# Designing a minibinder for molybdopterin-guanine dinucleotide biosynthesis protein B

Target, from a Clostridiaceae bacterium: MRQIPAISIMGWSGSGKTTLIEKLIPILHRRQIRVGILKHDGHDFEMDHPGKDTWRFSQAGAEVVAISSGRQAAVLENRELELNDLLHRIRDVDLILVEGYKASDLPRIEVHRLANNKPLSTDPDGLAALVTDADIQTTTPCFALDDAQGVAALICHLAGLEQKPFLAE

Starting binder: MKDKKYKIKPKNKDELFKKILEKLAKDPEFFKLVSFWWADENTIYFIFKRKDGKYLVIRVELE

Folding the sequences together gives this model.
């Protein structure tokens, strides 16, 4: 049975969620932590293009279309899947970061940026951590926006992952 | 509390841990060291678990 730990990274659009995740991946990889990413989009998304063979197969009614090439593979499932189904589909990694999924029981890290002119999206006392440039009064761990190392340290502890030696450059 | 950062000149690793614990012992919410993380050769993060179950993360820069 798979037990890959997962942690939610959330915040309003424009808060810097994607930027933080982009910084975290190489930090974690340098410590031999393989990272899976799950993005929840609240509206329809498009990862295929009209006219491609895979797109034509989907339009014809295929429920699942898979493709592979030299260094990549993709599986498109033309059905609604719940978070747990998606988490179980992510394999051969040590940690899963989930972007944008509010209604989960996962540990949640919120990214908040003053310049985005949005309030915190959730009660800070319910978060595992807050990453922000604001001065927020809470007992929840707070990190500066540029402190991806600190965030990675907490993530690894929450996920039960040991810090392995640095990978060679 | 956003960033807790300390600059320390320890003689050795044991003194480093001792100095960190001494600085944090004045915080009544501090409880137990549960993990640490080397960001580079001169920067270490300590993770402490507080009595209320929340974490405190401390960045230490070695001089």
């Amino acid at each position: 049975m798979r037990q890959i730990p997962a942690i939610s990274i959330m915040g309003w659009s424009g808060s810097g969620k994607t930027t933080l995740i982009e910084k975290l991946i190489p930090i974690l990889h340098r410590r031999q932590i393989r990272v899976g990413i799950l993005k929840h989009d609240g509206h329809d998304f498009e990862m295929d293009h009209p006219g491609k063979d895979t797109w034509r197969f989907s339009q014809a009614g295929a429920e699942v279309v898979a493709i592979s090439s030299g260094r990549q593979a993709a599986v498109l499932e033309n059905r609604e899947l719940e978070l747990n189904d998606l988490l179980h589909r992510i394999r051969d990694v040590d940690l899963i970061l989930v972007e944008g999924y509010k209604a989960s029981d996962l540990p949640r890290i919120e990214v908040h940026r003053l310049a985005n002119n949005k309030p915190l999206s959730t009660d800070p006392d319910g978060l595992a951590a807050l990453v922000t440039d604001a001065d927020i009064q809470t007992t929840t761990p707070c990190f500066a926006l540029d402190d991806a190392q600190g965030v990675a340290a907490l993530i690894c502890h929450l996920a039960g992952l040991e810090q392995k030696p640095f990978l060679a450059e | 509390m956003k960033d807790k950062k300390y600059k320390i000149k320890p003689k050795n690793k044991d003194e480093l841990f001792k100095k960190i614990l001494e600085k944090l012992a004045k915080d009544p919410e501090f409880f137990k060291l549960v993990s640490f993380w080397w960001a580079d050769e001169n920067t270490i993060y300590f993770i402490f678990k507080r009595k209320d179950g929340k974490y405190l993360v401390i960045r230490v820069e070695l001089e």

Every structure and binding outcome here is computed rather than measured.

## The binder's sheet face

Q: How does Glu29→Ile/Lys54→Glu, in a loop and strand 4, compare with the template, the best design so far?

A: It is predicted to bind far worse, with no reliable docking. Lys54 hydrogen-bonds to the target's Thr140 and Asp125 backbone, whereas Glu29 has no lasting contact. Glutamate cannot donate those bonds, a plausible cause, though the edits are not separated.

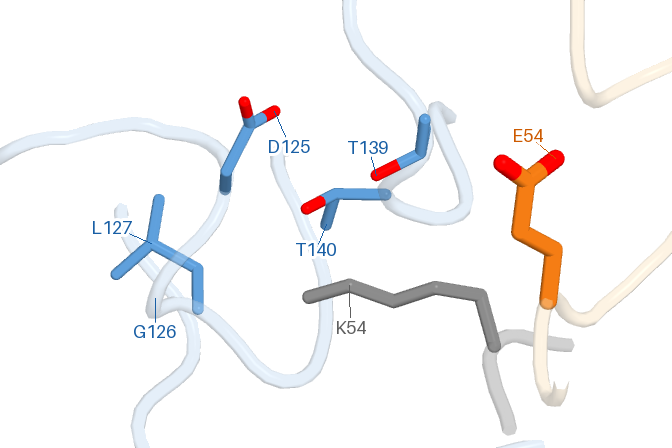
Lys54→Glu near Asp125 and Thr140, with the old side chain gray, the new one orange and target residues blue. In every panel, a dashed line is a polar contact in that particular model; the text follows the consensus of the predictions, so the two can differ.

Q: What does Tyr45→Asp do in strand 3?

A: The mutant ranks far worse and cannot be placed confidently. Tyr45 hydrogen-bonds to target Asp147 and lies against it, Gln149 and Gly150. Aspartate removes the ring and probably repels Asp147.

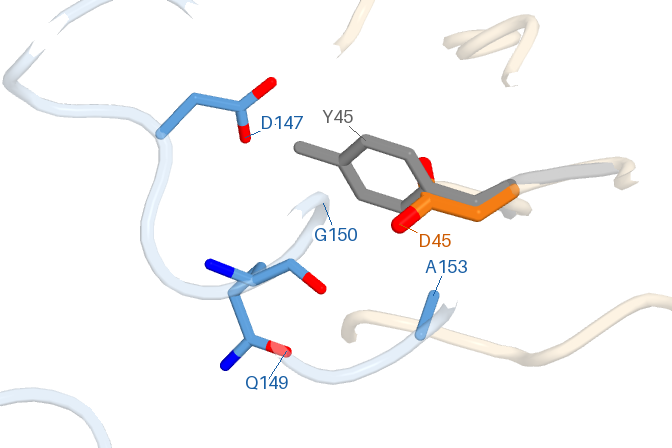
Tyr45→Asp, laid onto the template's pose, near Asp147 and Gln149.

Q: How does Val57→Trp fare in strand 4?

A: It is a far poorer predicted binder, with an uncertain pose. Val57 rests on target Phe143, where the much larger indole probably lacks room.

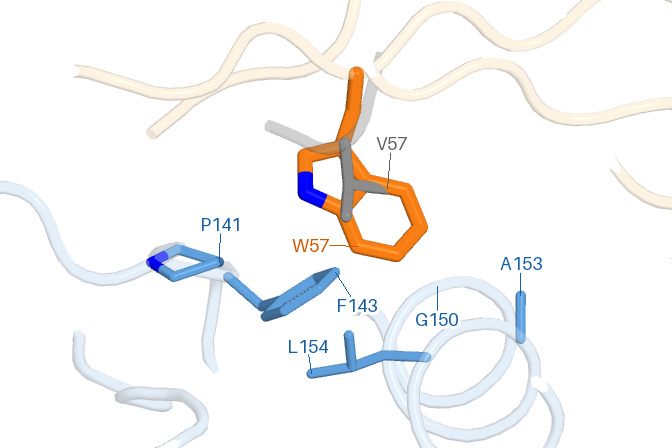
Val57→Trp near Pro141 and Phe143.

Q: What about Lys2→Arg/Ile47→Ala, in the N-terminal loop and strand 3?

A: It underperforms badly in silico and finds no dependable pose. Lys2 only grazes target Ala134 and Cys142, while Ile47 presses against Ala153 and His157. Losing that hydrophobic bulk seems the likelier cause.

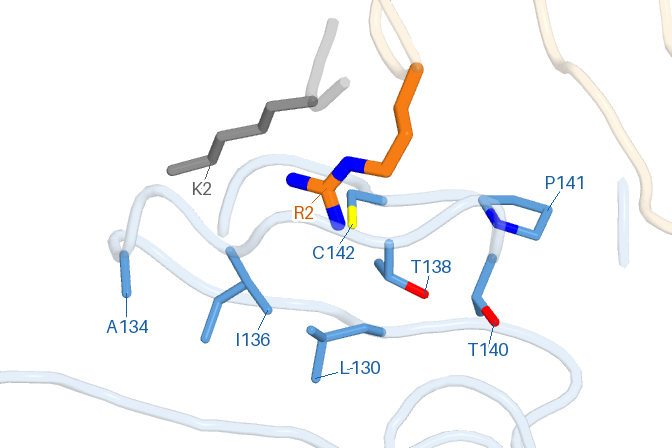
Lys2→Arg, laid onto the template's pose, near Ala134 and Cys142.

Q: What follows from Tyr45→Phe/Ile47→Thr, both in strand 3?

A: By the model, binding is far less likely, and the docking is unresolved. Phenylalanine lacks the hydroxyl that bonds to target Asp147, and threonine offers Ala153 and His157 a smaller, more polar surface. Either change could be responsible.

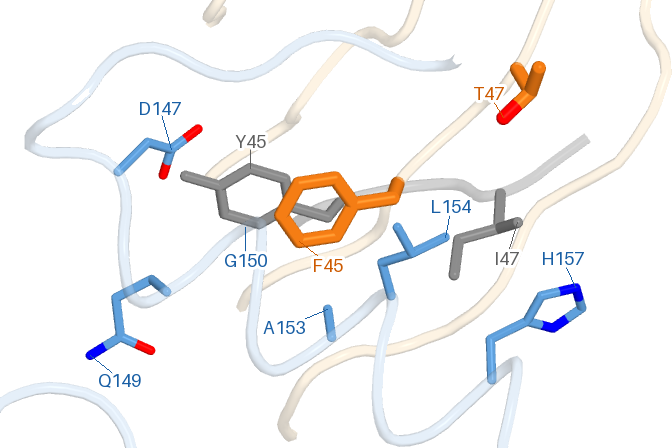
Tyr45→Phe/Ile47→Thr near Asp147, Ala153 and His157.

Q: How does Phe36→Glu/Tyr55→Leu, in strands 2 and 4, compare?

A: It ranks better and becomes the template. Position 36 skims target Gln163 before and after. Tyr55 contacts target Leu154, His157 and Leu158 and hydrogen-bonds to His157; leucine keeps only the His157 packing. These contacts do not explain the gain, and neither edit can be credited alone.

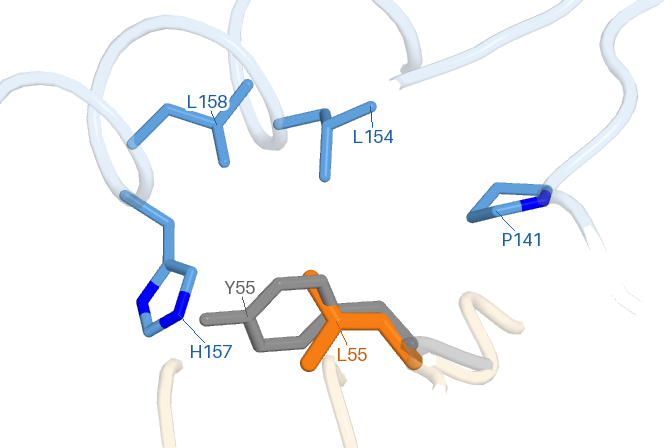
Tyr55→Leu near Leu154, His157 and Leu158.

## The N-terminus and the strands

Q: What does Asp3→Val do in the N-terminal loop?

A: The mutant is predicted to bind better and is carried forward. Asp3 has no stable contact, but Val3 leans on target Phe143 and forms a backbone hydrogen bond with Cys142. The binder's Met1 also gains backbone bonds to target Thr140 and Cys142. Valine favors extended conformations, so it probably helps the terminus pair with the target's strand.

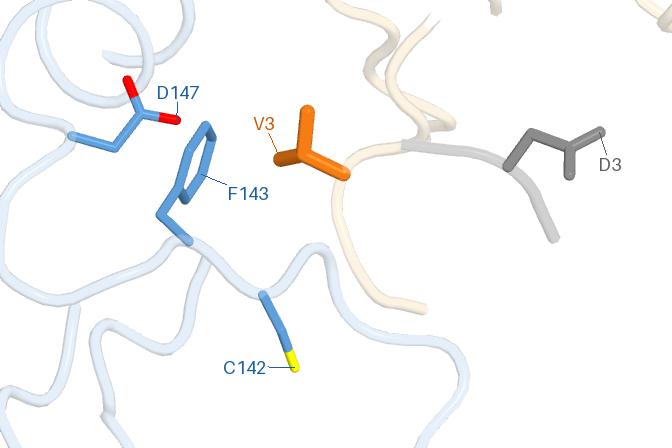
Asp3→Val near Cys142 and Phe143, with the old binder laid onto the new pose.

Q: How does Leu21→Ala/Trp37→Phe, in the helix and strand 2, perform?

A: It ranks about the same, so the template stays. Position 21 is off the interface either way. Phe37 loses tryptophan's hydrogen bond to target Gln149 but still covers Arg31, Ala152, Ala153 and Cys156, suggesting that ring packing matters more than the bond.

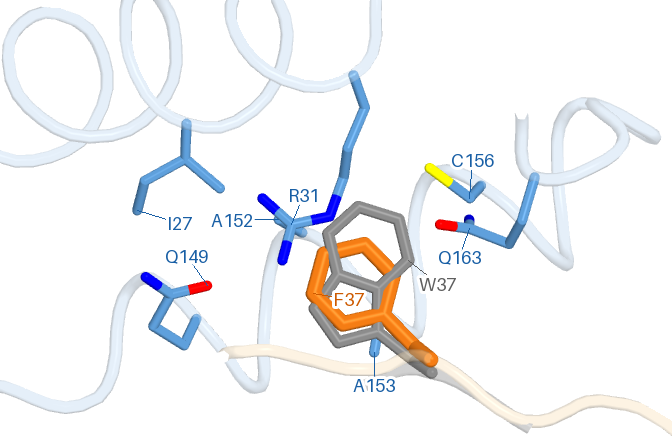
Trp37→Phe near Arg31, Gln149, Ala152 and Cys156.

Q: What comes of Tyr45→Asn/Leu55→Glu, in strands 3 and 4?

A: Predicted binding is far worse, with no trustworthy placement. Asparagine is probably too short to reproduce tyrosine's contacts around target Asp147. Glutamate puts a charge where Leu55 brushes target Thr139, Pro141, Leu154 and His157, a largely nonpolar patch. Both may contribute.

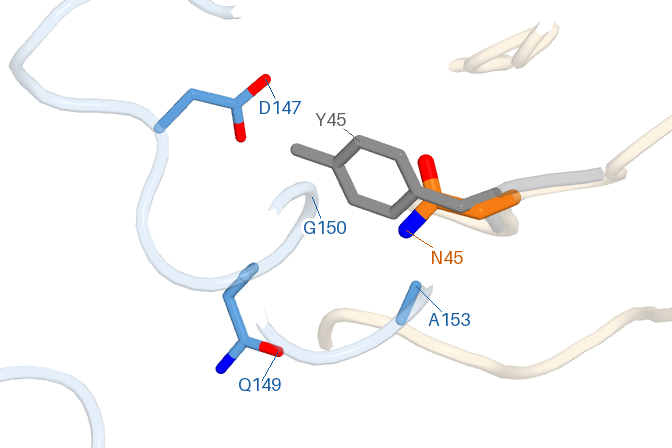
Tyr45→Asn, laid onto the template's pose, near Asp147 and Gly150.

Q: And Lys2→Gly/Ile47→Val, in the N-terminal loop and strand 3?

A: This is a poorer predicted binder. Ile47 now touches target Leu154 and His157; valine reaches only His157, although the binder's Leu55 settles against both. Gly2 loses a faint contact with target Asp135, and Met1 loses its backbone bonds to Thr138 and Thr140. A floppier terminus or thinner packing could explain the drop.

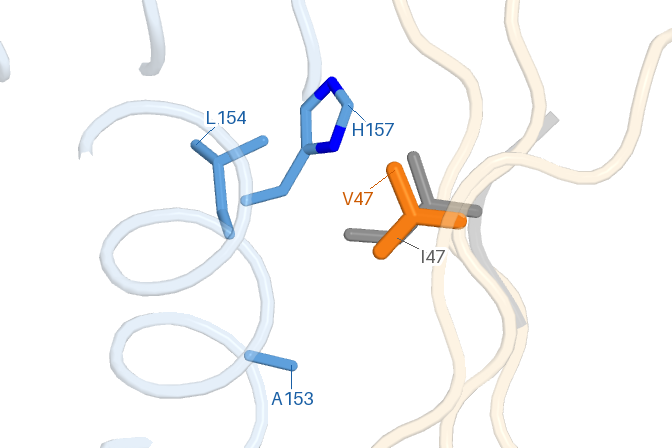
Ile47→Val near Ala153, Leu154 and His157.

## The binder's helix and the loop before it

Q: What is the effect of Pro10→Ala/Phe17→Val, in the loop and helix?

A: It outperforms the template in silico and replaces it. Neither position touches the target steadily, before or after. The binder's Trp38 gains a backbone hydrogen bond to target Gln163 and loses contact with Phe166. The benefit may be indirect, through the binder's fold, and cannot be assigned to either edit.

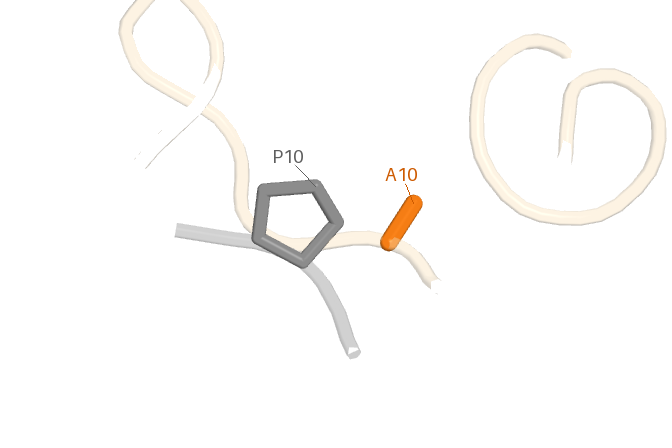
Pro10→Ala, with no target residue close enough to draw.

Q: Does Lys13→Arg, in the helix, change the prediction?

A: The ranking is essentially unchanged, and the edit is dropped. Lysine has no lasting contact, while arginine keeps the charge and merely grazes target Pro165.

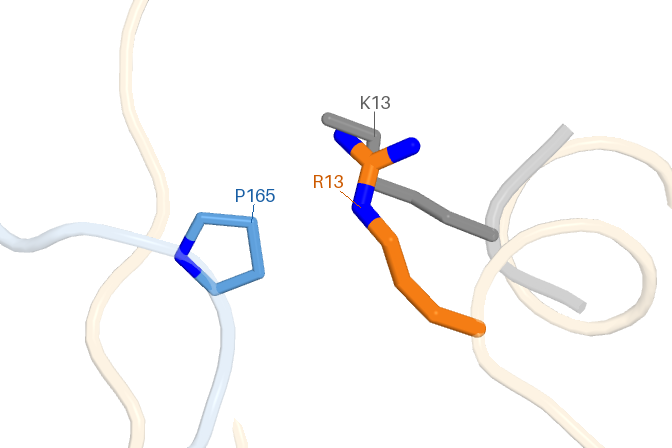
Lys13→Arg near Pro165.

## Strand 2 and its neighbors

Q: How does Ala39→Val fare in strand 2?

A: It ranks level with the template, which is retained. Both residues sit against target Gln149. Alanine's backbone hydrogen bond to target Arg31 disappears, apparently at little net cost.

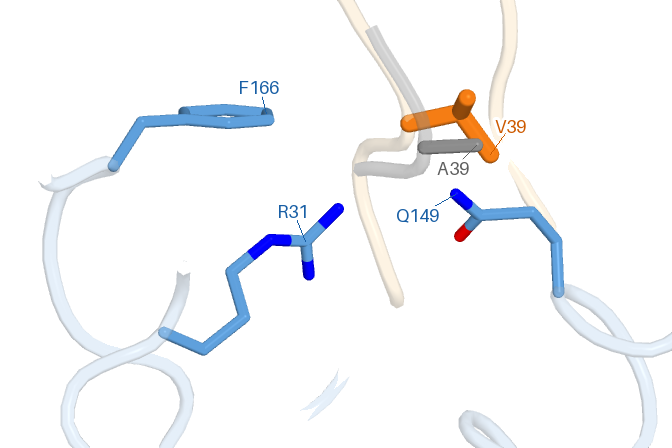
Ala39→Val near Arg31 and Gln149.

Q: What about Trp37→Phe/Ala39→Val together?

A: Predicted binding is again about equal, and neither edit is kept. The hydrogen bonds from position 37 to target Gln149 and from position 39 to target Arg31 both go, yet the packing persists. Since Ala39→Val alone is neutral, Trp37→Phe appears neutral too.

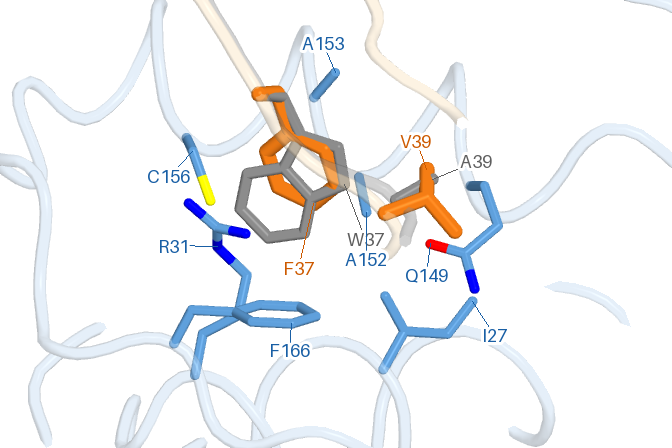
Trp37→Phe/Ala39→Val near Arg31, Gln149 and Ala153.

Q: How does Tyr45→Leu/Arg50→Ile, both in strand 3, compare?

A: The mutant ranks worse. Leu45 still meets target Gln149 and Gly150 but loses Asp147 and Ala153, and Ile50 gives up arginine's contact with target Thr139. Ala39's bond to target Arg31 also goes. A new salt bridge from the binder's Arg59 to Asp147 seemingly cannot offset these losses.

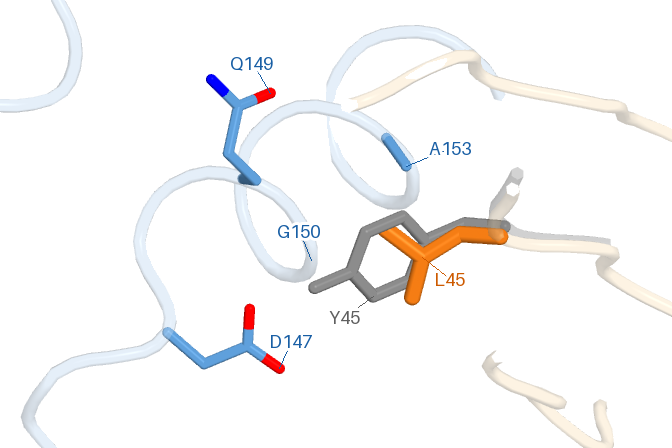
Tyr45→Leu near Asp147, Gln149 and Gly150.

Q: What does Lys13→Arg/Trp37→Phe, in the helix and strand 2, do?

A: By the model, it is about as likely to bind as the template, which stands. Arg13 makes no stable contact. Phe37 again preserves the packing against target Arg31, Ala152, Ala153 and Cys156 without the Gln149 bond.

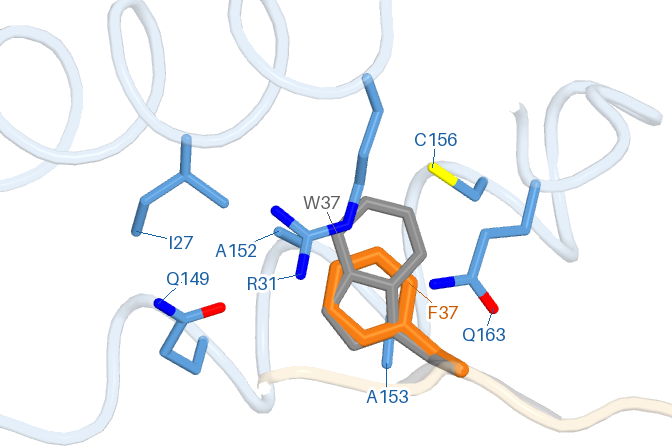
Trp37→Phe near Arg31, Ala152, Ala153 and Cys156.

Q: How does Tyr45→Lys perform in strand 3?

A: It is predicted to bind far worse, and no convincing pose emerges. Lysine could in principle pair with target Asp147, but it lacks the flat ring that covers Gln149, Gly150 and Ala153. Opposite charge alone appears insufficient.

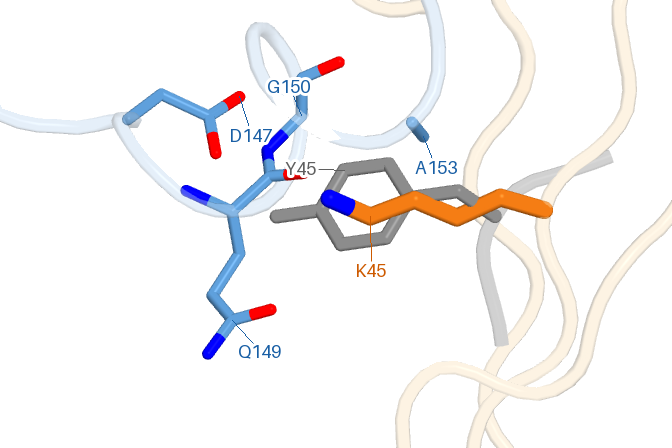
Tyr45→Lys, laid onto the template's pose, near Asp147 and Ala153.

Q: What results from Trp37→Phe/Leu55→Asn, in strands 2 and 4?

A: It ranks far worse, and the binder shifts. Asn55 trades leucine's light contacts for closer ones with target Thr139 and Pro141, including a hydrogen bond to the Thr139 backbone. Phe37 slides onto target Ala153, Leu154 and His157, Trp38 picks up Glu162, Lys164 and Pro165, and Met1 loses its backbone pairing. Because Phe37 is tolerated in other mutants, polar Asn55 is the likelier cause.

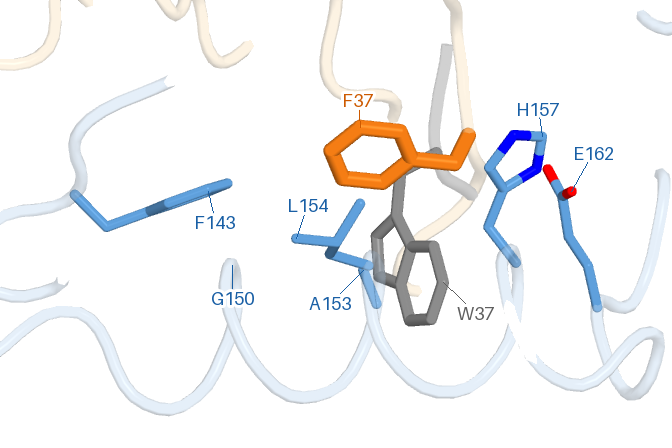
Trp37→Phe near Ala153, Leu154 and His157, with the old binder laid onto the new pose.

## What this target wants

The best design carries Asp3→Val/Pro10→Ala/Phe17→Val/Phe36→Glu/Tyr55→Leu. It ranks far better than the start, with a confidently predicted interface.

Final binder: MKVKKYKIKAKNKDELVKKILEKLAKDPEFFKLVSEWWADENTIYFIFKRKDGKLLVIRVELE

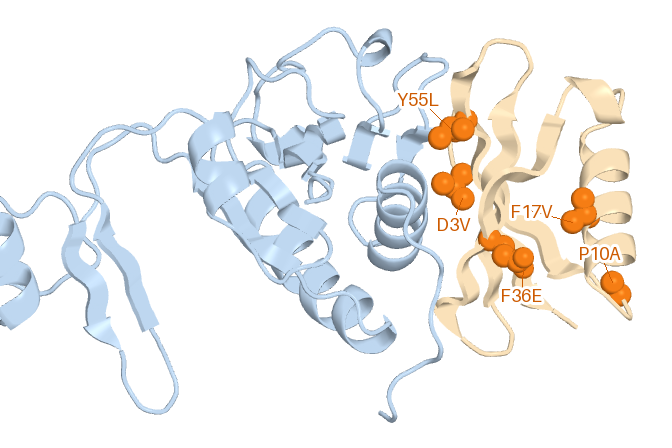
The final complex, with the target pale blue, the binder pale orange and changed side chains as orange spheres.

The predictions favor an N-terminus whose backbone pairs with target Thr138, Thr140 and Cys142, helped by valine at binder position 3. Val3 and Val57 both meet target Phe143, and tryptophan at 57 is strongly disfavored.

Along the target helix from Gln149 to His157, the model prefers Tyr45, which supplies both a ring and a hydrogen bond to nearby Asp147. Every mutant replacing it ranks lower. Position 37 accepts tryptophan or phenylalanine, and position 39 alanine or valine. The binder's Val34, Ser35 and Ile47 surround target His157, while the Trp38 backbone bonds to target Arg31 and Gln163.

On the weaker evidence of paired edits, the predictions also favor keeping Ile47, Arg50, Lys54 and Leu55. They caution against smaller side chains at 47, a negative charge at 54, and glutamate or asparagine at 55.